Scientist: The target is a calcineurin-like phosphoesterase domain-containing protein: MSSIANDEEVFAFRSIFISDVHLGTRFCQAHELLEFLRRSECEHLFLVGDIIDGWAIKRKMKWAQSHSDVIQKVLRKARKGTKVTYITGNHDEFLRSFLPLALGDSIEIRDEYAYVSLRNERYYIAHGDFFDSVTMTKRWLALLGDVGYDMLLHVNQVLTWCRKRLRYQRHWSLSKYVKDHVKSSVSFITDFEAILSEHARRNHYDGVICGHIHKAEMREIEGIKYLNCGDWVESCTAIVETYDGEFKIISWLEH

The starting minibinder is: MKQLIAAAIIALLEILAEFDDRRERRDKDDDDDDDDDDDDDDDADRKITNYILPVLLILMAAA

Modelled complex:
């Protein structure tokens, strides 16, 4: 009975939150984002950081027409009445030196935002890179995990052989040490979520909306509603607020 | 210095909005098959935007 296909149906949301698009890179899923933006409407569109990849721009830009089309689509939404708030992240940090920047009443660029939901809850919006100094070591260890583990196994074999030659009773394992630090690095995501949620709690927010770690998620952490937008490089996800006040994750590749 | 760069940013965004206005007028003109082989207008506006935008982004990143 629902034989009427609405392939071209436009979905209306109160607010849409996207992040980690990385325009200017070849990994950006700009075509998918364009289609999502074409088929959705909202009163307020949040660009929650790492939208334009300033690091790629400074080194070797891979700017495609579709990347310009994304920007033009956002500008067109703003001209048709959508409020647009661009929140800077670590890859578009170069925009921060131009703050405050506003284009009329419809577009603003900021480093954070206090959002009030339809259910009158306060959400702290920021990309999340503010905590990079805490997380830098864990990222480095994650990169070392695959390659360095093999090297550490060889070193551990030598150490174990030496200890047997010297009749040491106790085995000390370098691979266990690395596993413990890899566990700490794997828990980096939970630390990020906890630290950001605690920041929101201390500043009297009911929730937080962020990106940065490329992991779309909605959950509650010690009374704080934690929402992560994911990315438009691999997962193609967004957070939306519906007009009945519900927040949802849109997994665009699975629609 | 930053004031000059900010003015350039505003000017570019106004140019991009003008290109978008020209595209929207053509889209609303229902059935504009007058410029048949001629993706020139759409391609020209999109191509100009695709040249201007990366250049401005480079200038902003260099500032």
């Amino acid at each position: 009975m629902s034989s009427i296909a609405n392939d071209e149906e436009v979905f209306a949301f109160r607010s849409i939150f996207i992040s980690d698009v990385h325009l200017g890179t070849r990994f950006c899923q700009a075509h998918e984002l364009l289609e999502f933006l074409r088929r959705s409407e909202c009163e307020h569109l949040f660009l929650v950081g790492d939208i334009i990849d300033g690091w790629a721009i400074k080194r070797k830009m891979k700017w495609a027409q579709s990347h310009s089309d994304v920007i033009q689509k956002v500008l067109r939404k703003a001209r048709k009445g959508t409020k647009v708030t661009y929140i800077t992240g670590n890859h578009d940090e170069f925009l921060r030196s131009f703050l405050p920047l506003a284009l009329g009443d419809s577009i603003e660029i900021r480093d954070e935002y206090a959002y009030v939901s339809l259910r009158n809850e306060r959400y702290y919006i920021a990309h999340g890179d503010f905590f990079d100094s805490v997380t830098m070591t864990k990222r480095w260890l994650a990169l070392l995990g695959d390659v360095g583990y093999d090297m550490l196994l060889h070193v551990n074999q030598v150490l174990t052989w030496c200890r047997k030659r010297l009749r040491y009773q106790r085995h000390w394992s370098l691979s266990k040490y690395v596993k413990d630090h890899v566990k700490s690095s794997v828990s980096f995501i939970t630390d990020f979520e906890a630290i950001l949620s605690e920041h929101a709690r201390r500043n009297h927010y009911d929730g937080v909306i962020c990106g940065h770690i490329h992991k779309a998620e909605m959950r509650e952490i010690e009374g704080i509603k934690y929402l992560n937008c994911g990315d438009w490089v691999e997962s193609c996800t967004a957070i939306v607020e519906t007009y009945d006040g519900e927040f949802k994750i849109i997994s665009w590749l699975e629609h | 210095m930053k004031q000059l760069i900010a003015a350039a940013i505003i000017a570019l965004l106004e140019i991009l909005a003008e290109f978008d206005d020209r595209r929207e007028r053509r889209d609303k003109d229902d059935d504009d098959d007058d410029d048949d082989d001629d993706d020139d207008d759409d391609d020209a506006d999109r191509k100009i935007t695709n040249y201007i935008l990366p250049v401005l982004l480079i200038l902003m990143a260099a500032a």

All structures and binding effects here are computed predictions rather than measurements. What does N50S+P54M+I58L do?

Colleague: It ranks about the same, so the start remains the template. In binder helix 2, Ser50 keeps Asn50's hydrogen bond to target Ser68 but loses the one to Trp63. Met54 lies against target Met61 and Trp63 as proline did, while Leu58 has less contact with Met61.

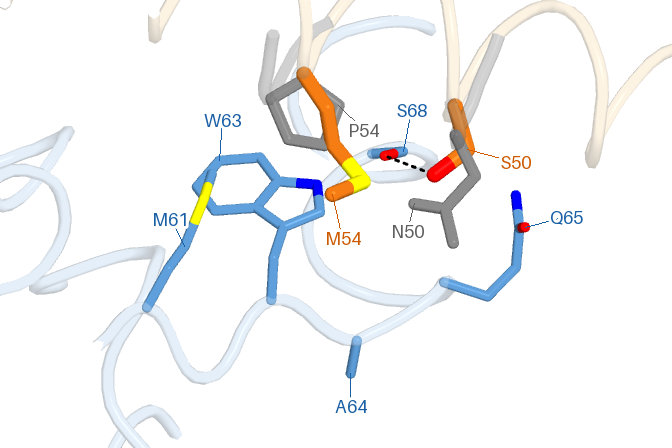
N50S+P54M near target Met61, Trp63 and Ser68, with old side chains gray, new ones orange and target residues blue. Each close-up shows one of several predicted models, with close polar atoms joined by dashes; only those that persist from model to model count as bonds in the text.

Scientist: And I5S+D20Y+R46F?

Colleague: That is predicted to diminish binding, and the binder cannot be placed reliably. The mutations remove Ile5, which met target Phe98, and the charges linking Asp20 to target Arg76 and Arg79, and Arg46 to target Asp69. Any of these losses could matter.

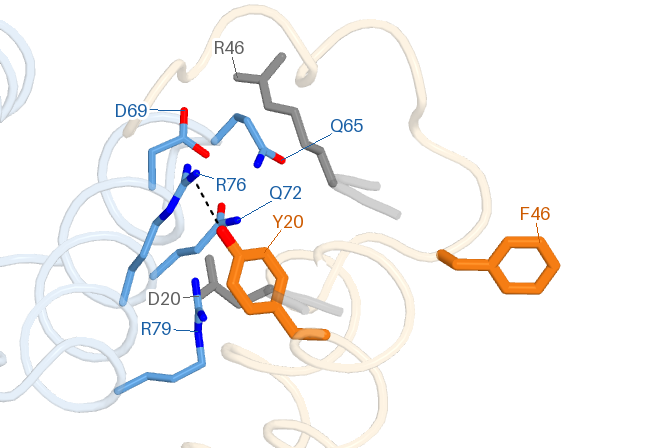
D20Y+R46F near target Asp69, Arg76 and Arg79.

Scientist: How about D21A+T49S+L57M?

Colleague: The ranking hardly moves, and the template stays. The binder sits differently: position 21 loses its salt bridge to target Arg79, position 49 switches its hydrogen bond from target Gln72 to Gln65, and Met57 gives up most of leucine's hydrophobic contacts. The contacts don't explain this tolerance.

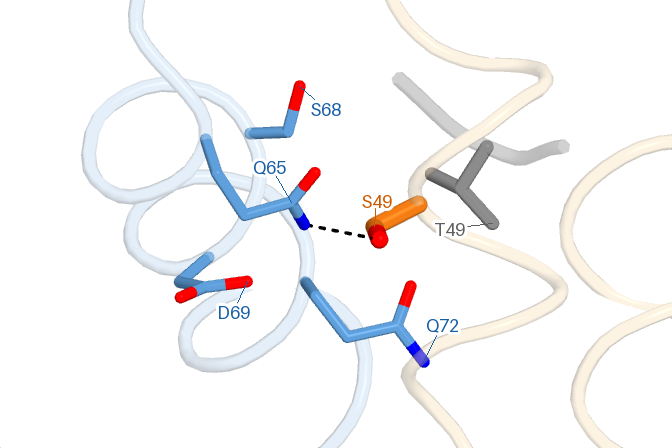
T49S near target Gln65 and Gln72.

Scientist: What about D20F+R46E?

Colleague: It ranks worse, with an uncertain binding position. Phe20 cannot replace aspartate's salt bridges, and Glu46 would put a negative charge near target Asp69. Charge pairing probably matters here, though neither mutation is tested alone.

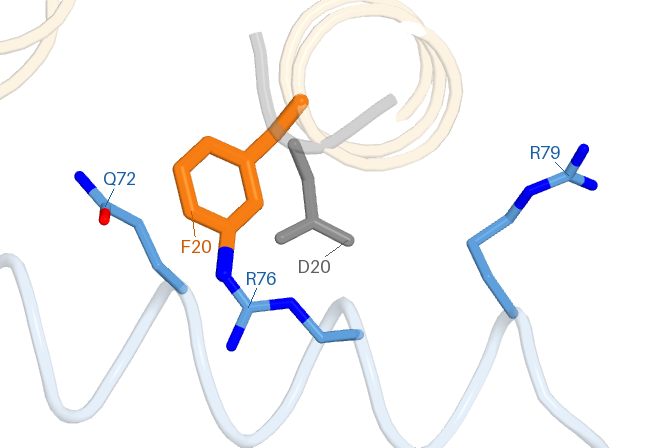
D20F near target Arg76 and Arg79.

Scientist: And K2A+L53F+L57Y?

Colleague: Predicted binding diminishes, and no dependable arrangement emerges. Binder Lys2 only grazed target Ser97, but Leu53 and Leu57 both nestled against target Trp63 and its neighbours. Aromatic rings may be too bulky for that patch.

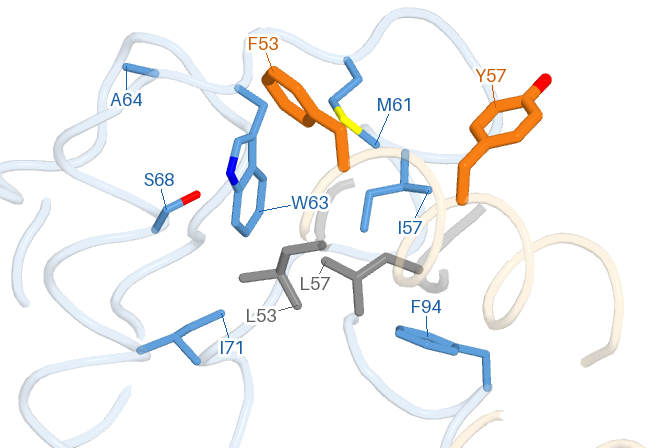
L53F+L57Y overlaid on the template's pose, near target Trp63, Ile71 and Phe94.

Scientist: What does I5F+L16K do?

Colleague: This variant ranks worse, and its placement is unclear. In helix 1, Leu16 rested against target Leu75, a greasy partner that probably suits lysine poorly. The larger Phe5 might also fit less well beside target Phe98.

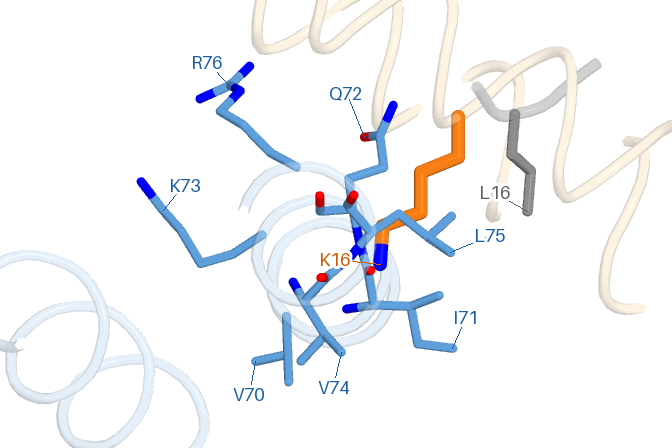
L16K overlaid on the template's pose, near target Gln72, Leu75 and Arg76.

Scientist: And D37A+L59M?

Colleague: It is predicted to boost binding and becomes the template. Neither helix 2 position steadily contacts the target, before or after. Elsewhere, binder Leu13 gains target Leu75, while Ile9 loses target Phe98 and Thr49 loses its hydrogen bond to target Gln72. The contacts don't explain the gain, though alanine might steady the helix in an aspartate-rich stretch.

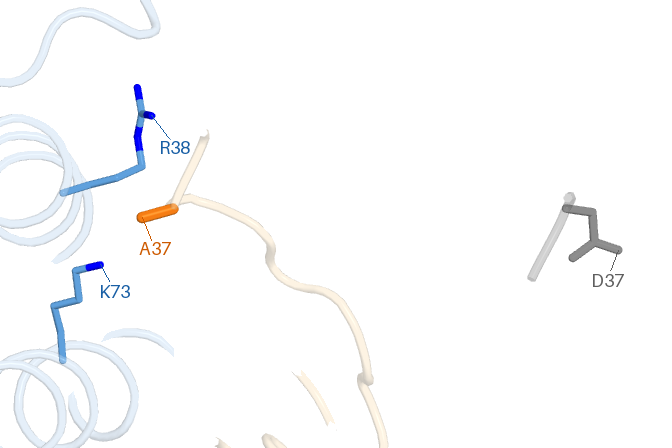
D37A near target Arg38 and Lys73, with the old binder overlaid on the new pose.

Scientist: How does A17Y+L53I fare?

Colleague: It ranks worse than the new template, without a trustworthy pose. Little Ala17 sat against target Arg79, and Leu53 against target Trp63, Ser68 and Ile71. Either tyrosine's bulk or isoleucine's branching near the backbone could disturb the fit.

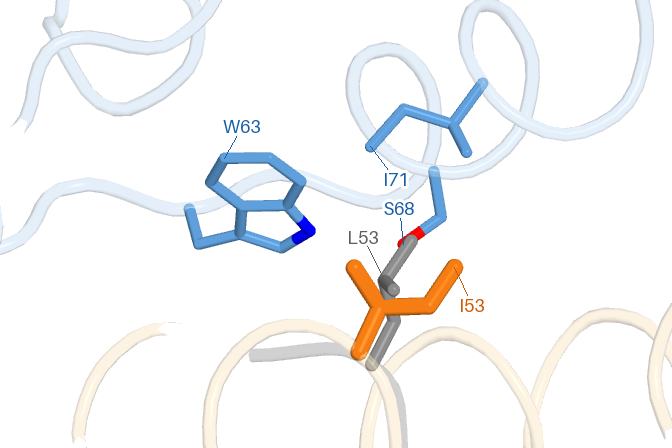
L53I near target Trp63, Ser68 and Ile71.

Scientist: What about L13G+L57M?

Colleague: Predicted binding diminishes sharply, and the pose is unresolved. Glycine removes the side chain that covered target Leu75 and Leu103, and it tends to loosen helices. L57M, beside target Trp63 and Phe94, was tolerated in an earlier combination, so Gly13 is the likelier cause, though unproven.

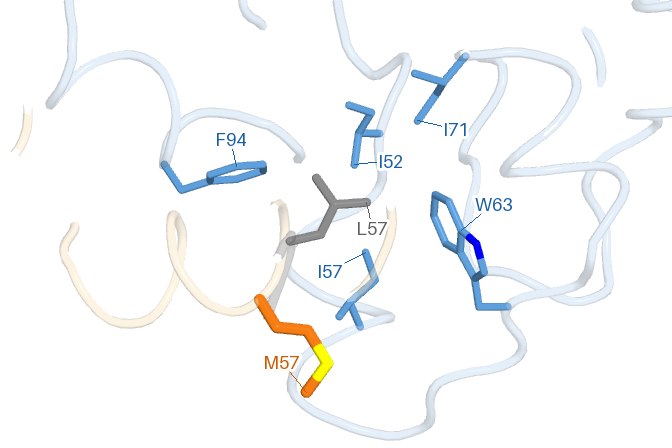
L57M near target Ile52, Ile57, Trp63 and Phe94.

Scientist: And F19Y+N50S?

Colleague: That ranks far worse, with no reliable placement. Phe19 only skimmed target Gln72, whereas Asn50 hydrogen-bonded to target Trp63 and Ser68. Yet N50S was tolerated before, so the drop may reflect Tyr19 or serine's different context.

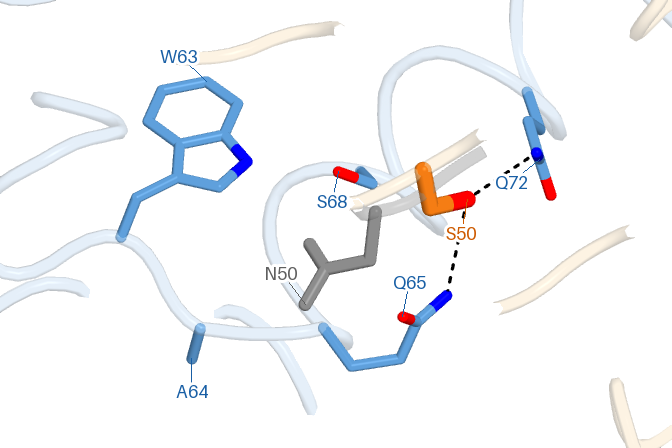
N50S near target Trp63, Gln65 and Ser68.

Scientist: What comes of D21A+D45R+T49S?

Colleague: It is predicted to diminish binding greatly, leaving the complex ill-defined. In this template, Asp21 and Asp45 lack steady contacts and Thr49 just brushes target Ser68 and Gln72, so lost contacts explain little. D21A and T49S were tolerated earlier, which casts suspicion on the charge reversal at 45.

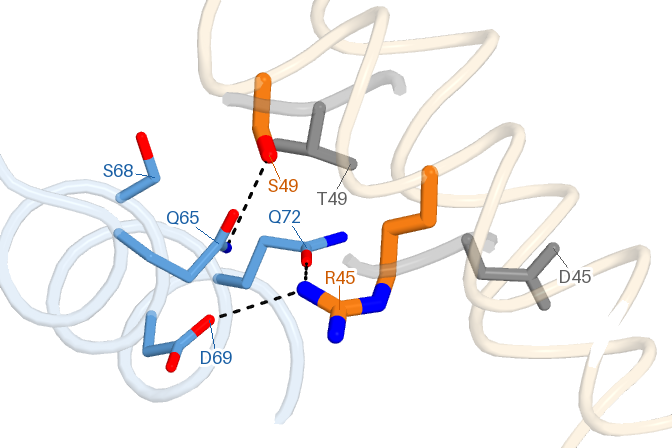
D45R+T49S near target Ser68, Asp69 and Gln72.

Scientist: And R23G+A37W?

Colleague: The variant ranks far worse, and its pose is uncertain. Arg23 was near the similarly charged target Arg76, and Ala37 had no steady partner, so the contacts offer no explanation. Glycine may weaken helix 1, or tryptophan may be hard to accommodate.

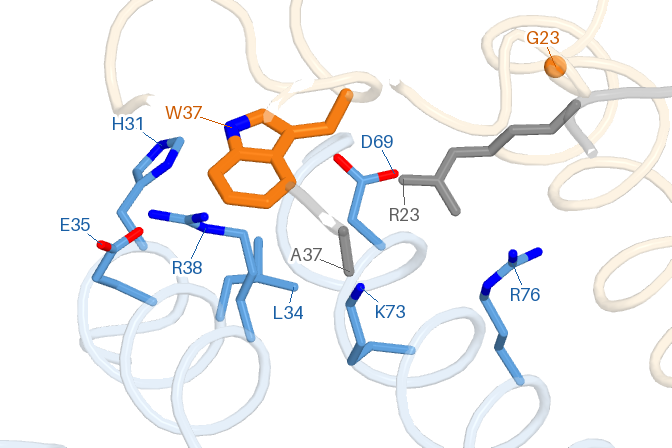
R23G+A37W near target Arg38, Lys73 and Arg76.

Scientist: How about A6L+N50I+I58L?

Colleague: It ranks worse. Ile50's side chain cannot make asparagine's hydrogen bonds to target Trp63 and Ser68, and Leu58 leaves target Ile57 and Met61. Position 6 still only grazes target Leu101. The binder shifts, and its Arg46 releases target Gln65, suggesting a looser hold by helix 2.

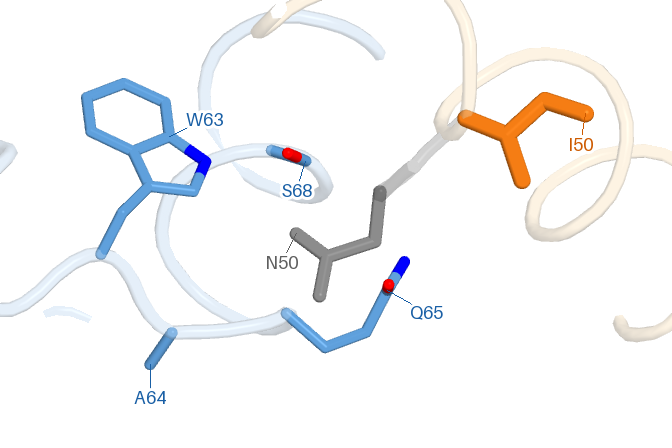
N50I near target Trp63, Gln65 and Ser68.

Scientist: What does I9L+L13Y+R46K do?

Colleague: It is predicted to diminish binding. Tyr13 adds contacts with target Gly104 and Ile107, but Leu9 meets target Leu101 only lightly. Lys46 loses the salt bridge to target Asp69 and the hydrogen bond to Gln65, and binder Asn50 and Leu53 lose interactions with target Trp63. Those losses apparently outweigh tyrosine's extra reach.

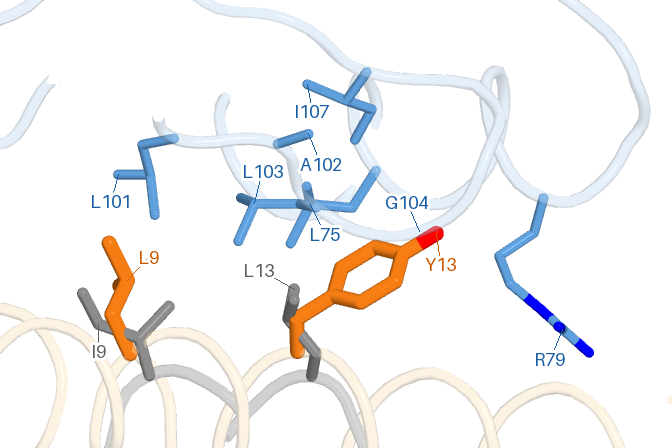
I9L+L13Y near target Leu75, Leu101, Leu103 and Ile107.

Scientist: And A17Y+D38Y?

Colleague: That ranks worse. Tyr17 keeps the contact with target Arg79 and adds a hydrogen bond to the backbone of target Leu103. Binder position 38 loses a faint contact with target Arg38. The contacts don't clearly explain the decline, though losing aspartate's attraction to that arginine might contribute.

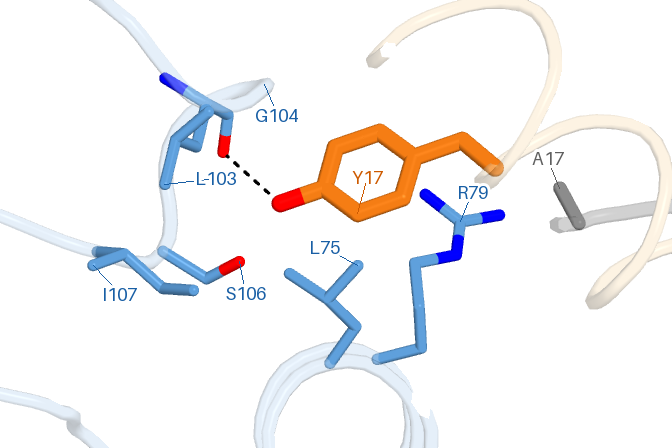
A17Y near target Arg79 and Leu103.

Scientist: What about A6V+L13I+E14K?

Colleague: It is predicted to boost binding greatly and becomes the template. Where Ala6 hardly reached target Leu101, Val6 rests against both Leu101 and Phe98. Ile13 retains target Leu75 and Leu103, and position 14 still has no steady partner. Elsewhere, Ile9 gains target Leu103, Glu24 a salt bridge to target Arg79, and Asp45 a hydrogen bond to target Gln72. A snugger hydrophobic face on helix 1 is plausible, but no single mutation can be credited.

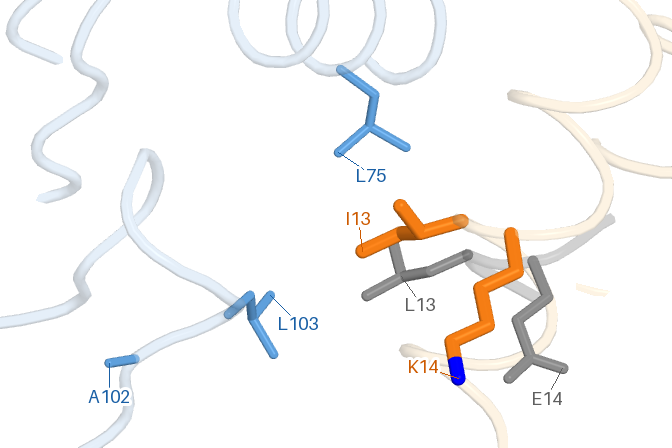
L13I+E14K near target Leu75 and Leu103.

Scientist: And D27E+D45R+L53I?

Colleague: It ranks far worse. Position 27 still lacks steady contacts. Arg45 keeps the hydrogen bond to target Gln72 but loses aspartate's salt bridge to target Arg76, which it may repel. Ile53 keeps target Trp63 and Ile71 and adds Ser68, while Asn50 trades its hydrogen bond to target Trp63 for one to Gln65. D45R and L53I each appeared in an earlier losing variant, so either could contribute.

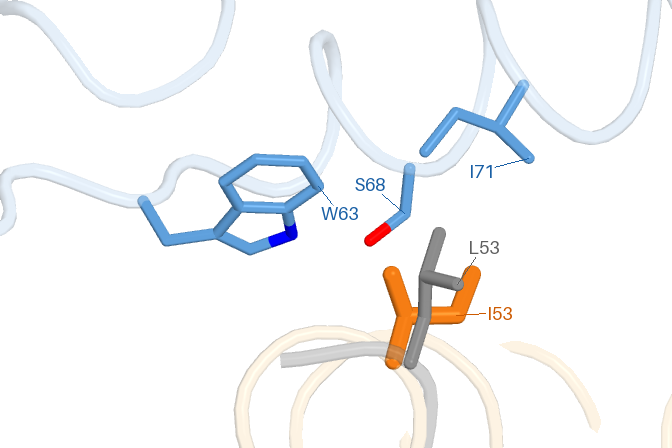
L53I near target Trp63, Ser68 and Ile71.

Scientist: Which design is best overall?

Colleague: The one carrying A6V+L13I+E14K+D37A+L59M, which ranks far better than the start and has a confidently predicted interface: MKQLIVAAIIALIKILAEFDDRRERRDKDDDDDDDDADDDDDDADRKITNYILPVLLIMMAAA

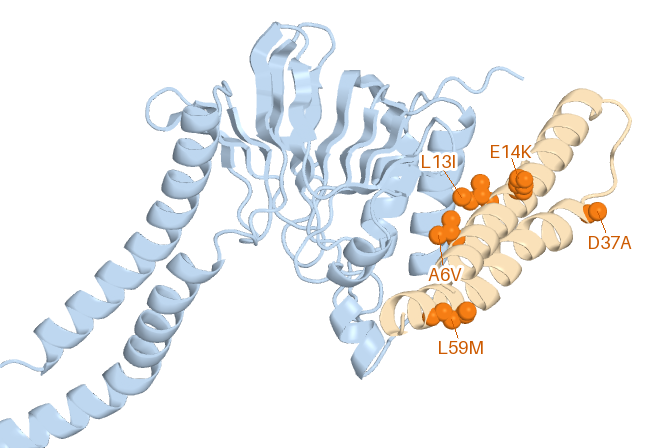
The final complex, with the target pale blue, the binder pale orange and side chains differing from the start as orange spheres.

Scientist: What does this target want from a binder?

Colleague: The predictions favor two helices with aliphatic faces. On helix 1, Ile5, Val6, Ile9 and Ile13 cover target Phe98, Leu101, Leu103 and Leu75. On helix 2, Leu53, Pro54, Leu57, Ile58, Met60 and Ala61 cover the patch around target Met61, Trp63 and Phe94.

They also favor matched polar partners: acidic side chains at binder positions 20, 21, 24 and 45 facing target Arg76 and Arg79, Arg46 facing target Asp69, and a hydrogen-bonding residue at 50, preferably asparagine, for target Trp63 and Ser68.

Because the mutations came in groups, the warnings are tentative. Avoid glycine in helix 1, positive charge at 16 or 45, replacing Arg46 or Leu53, and aromatic rings at 13, 17, 20 or 57.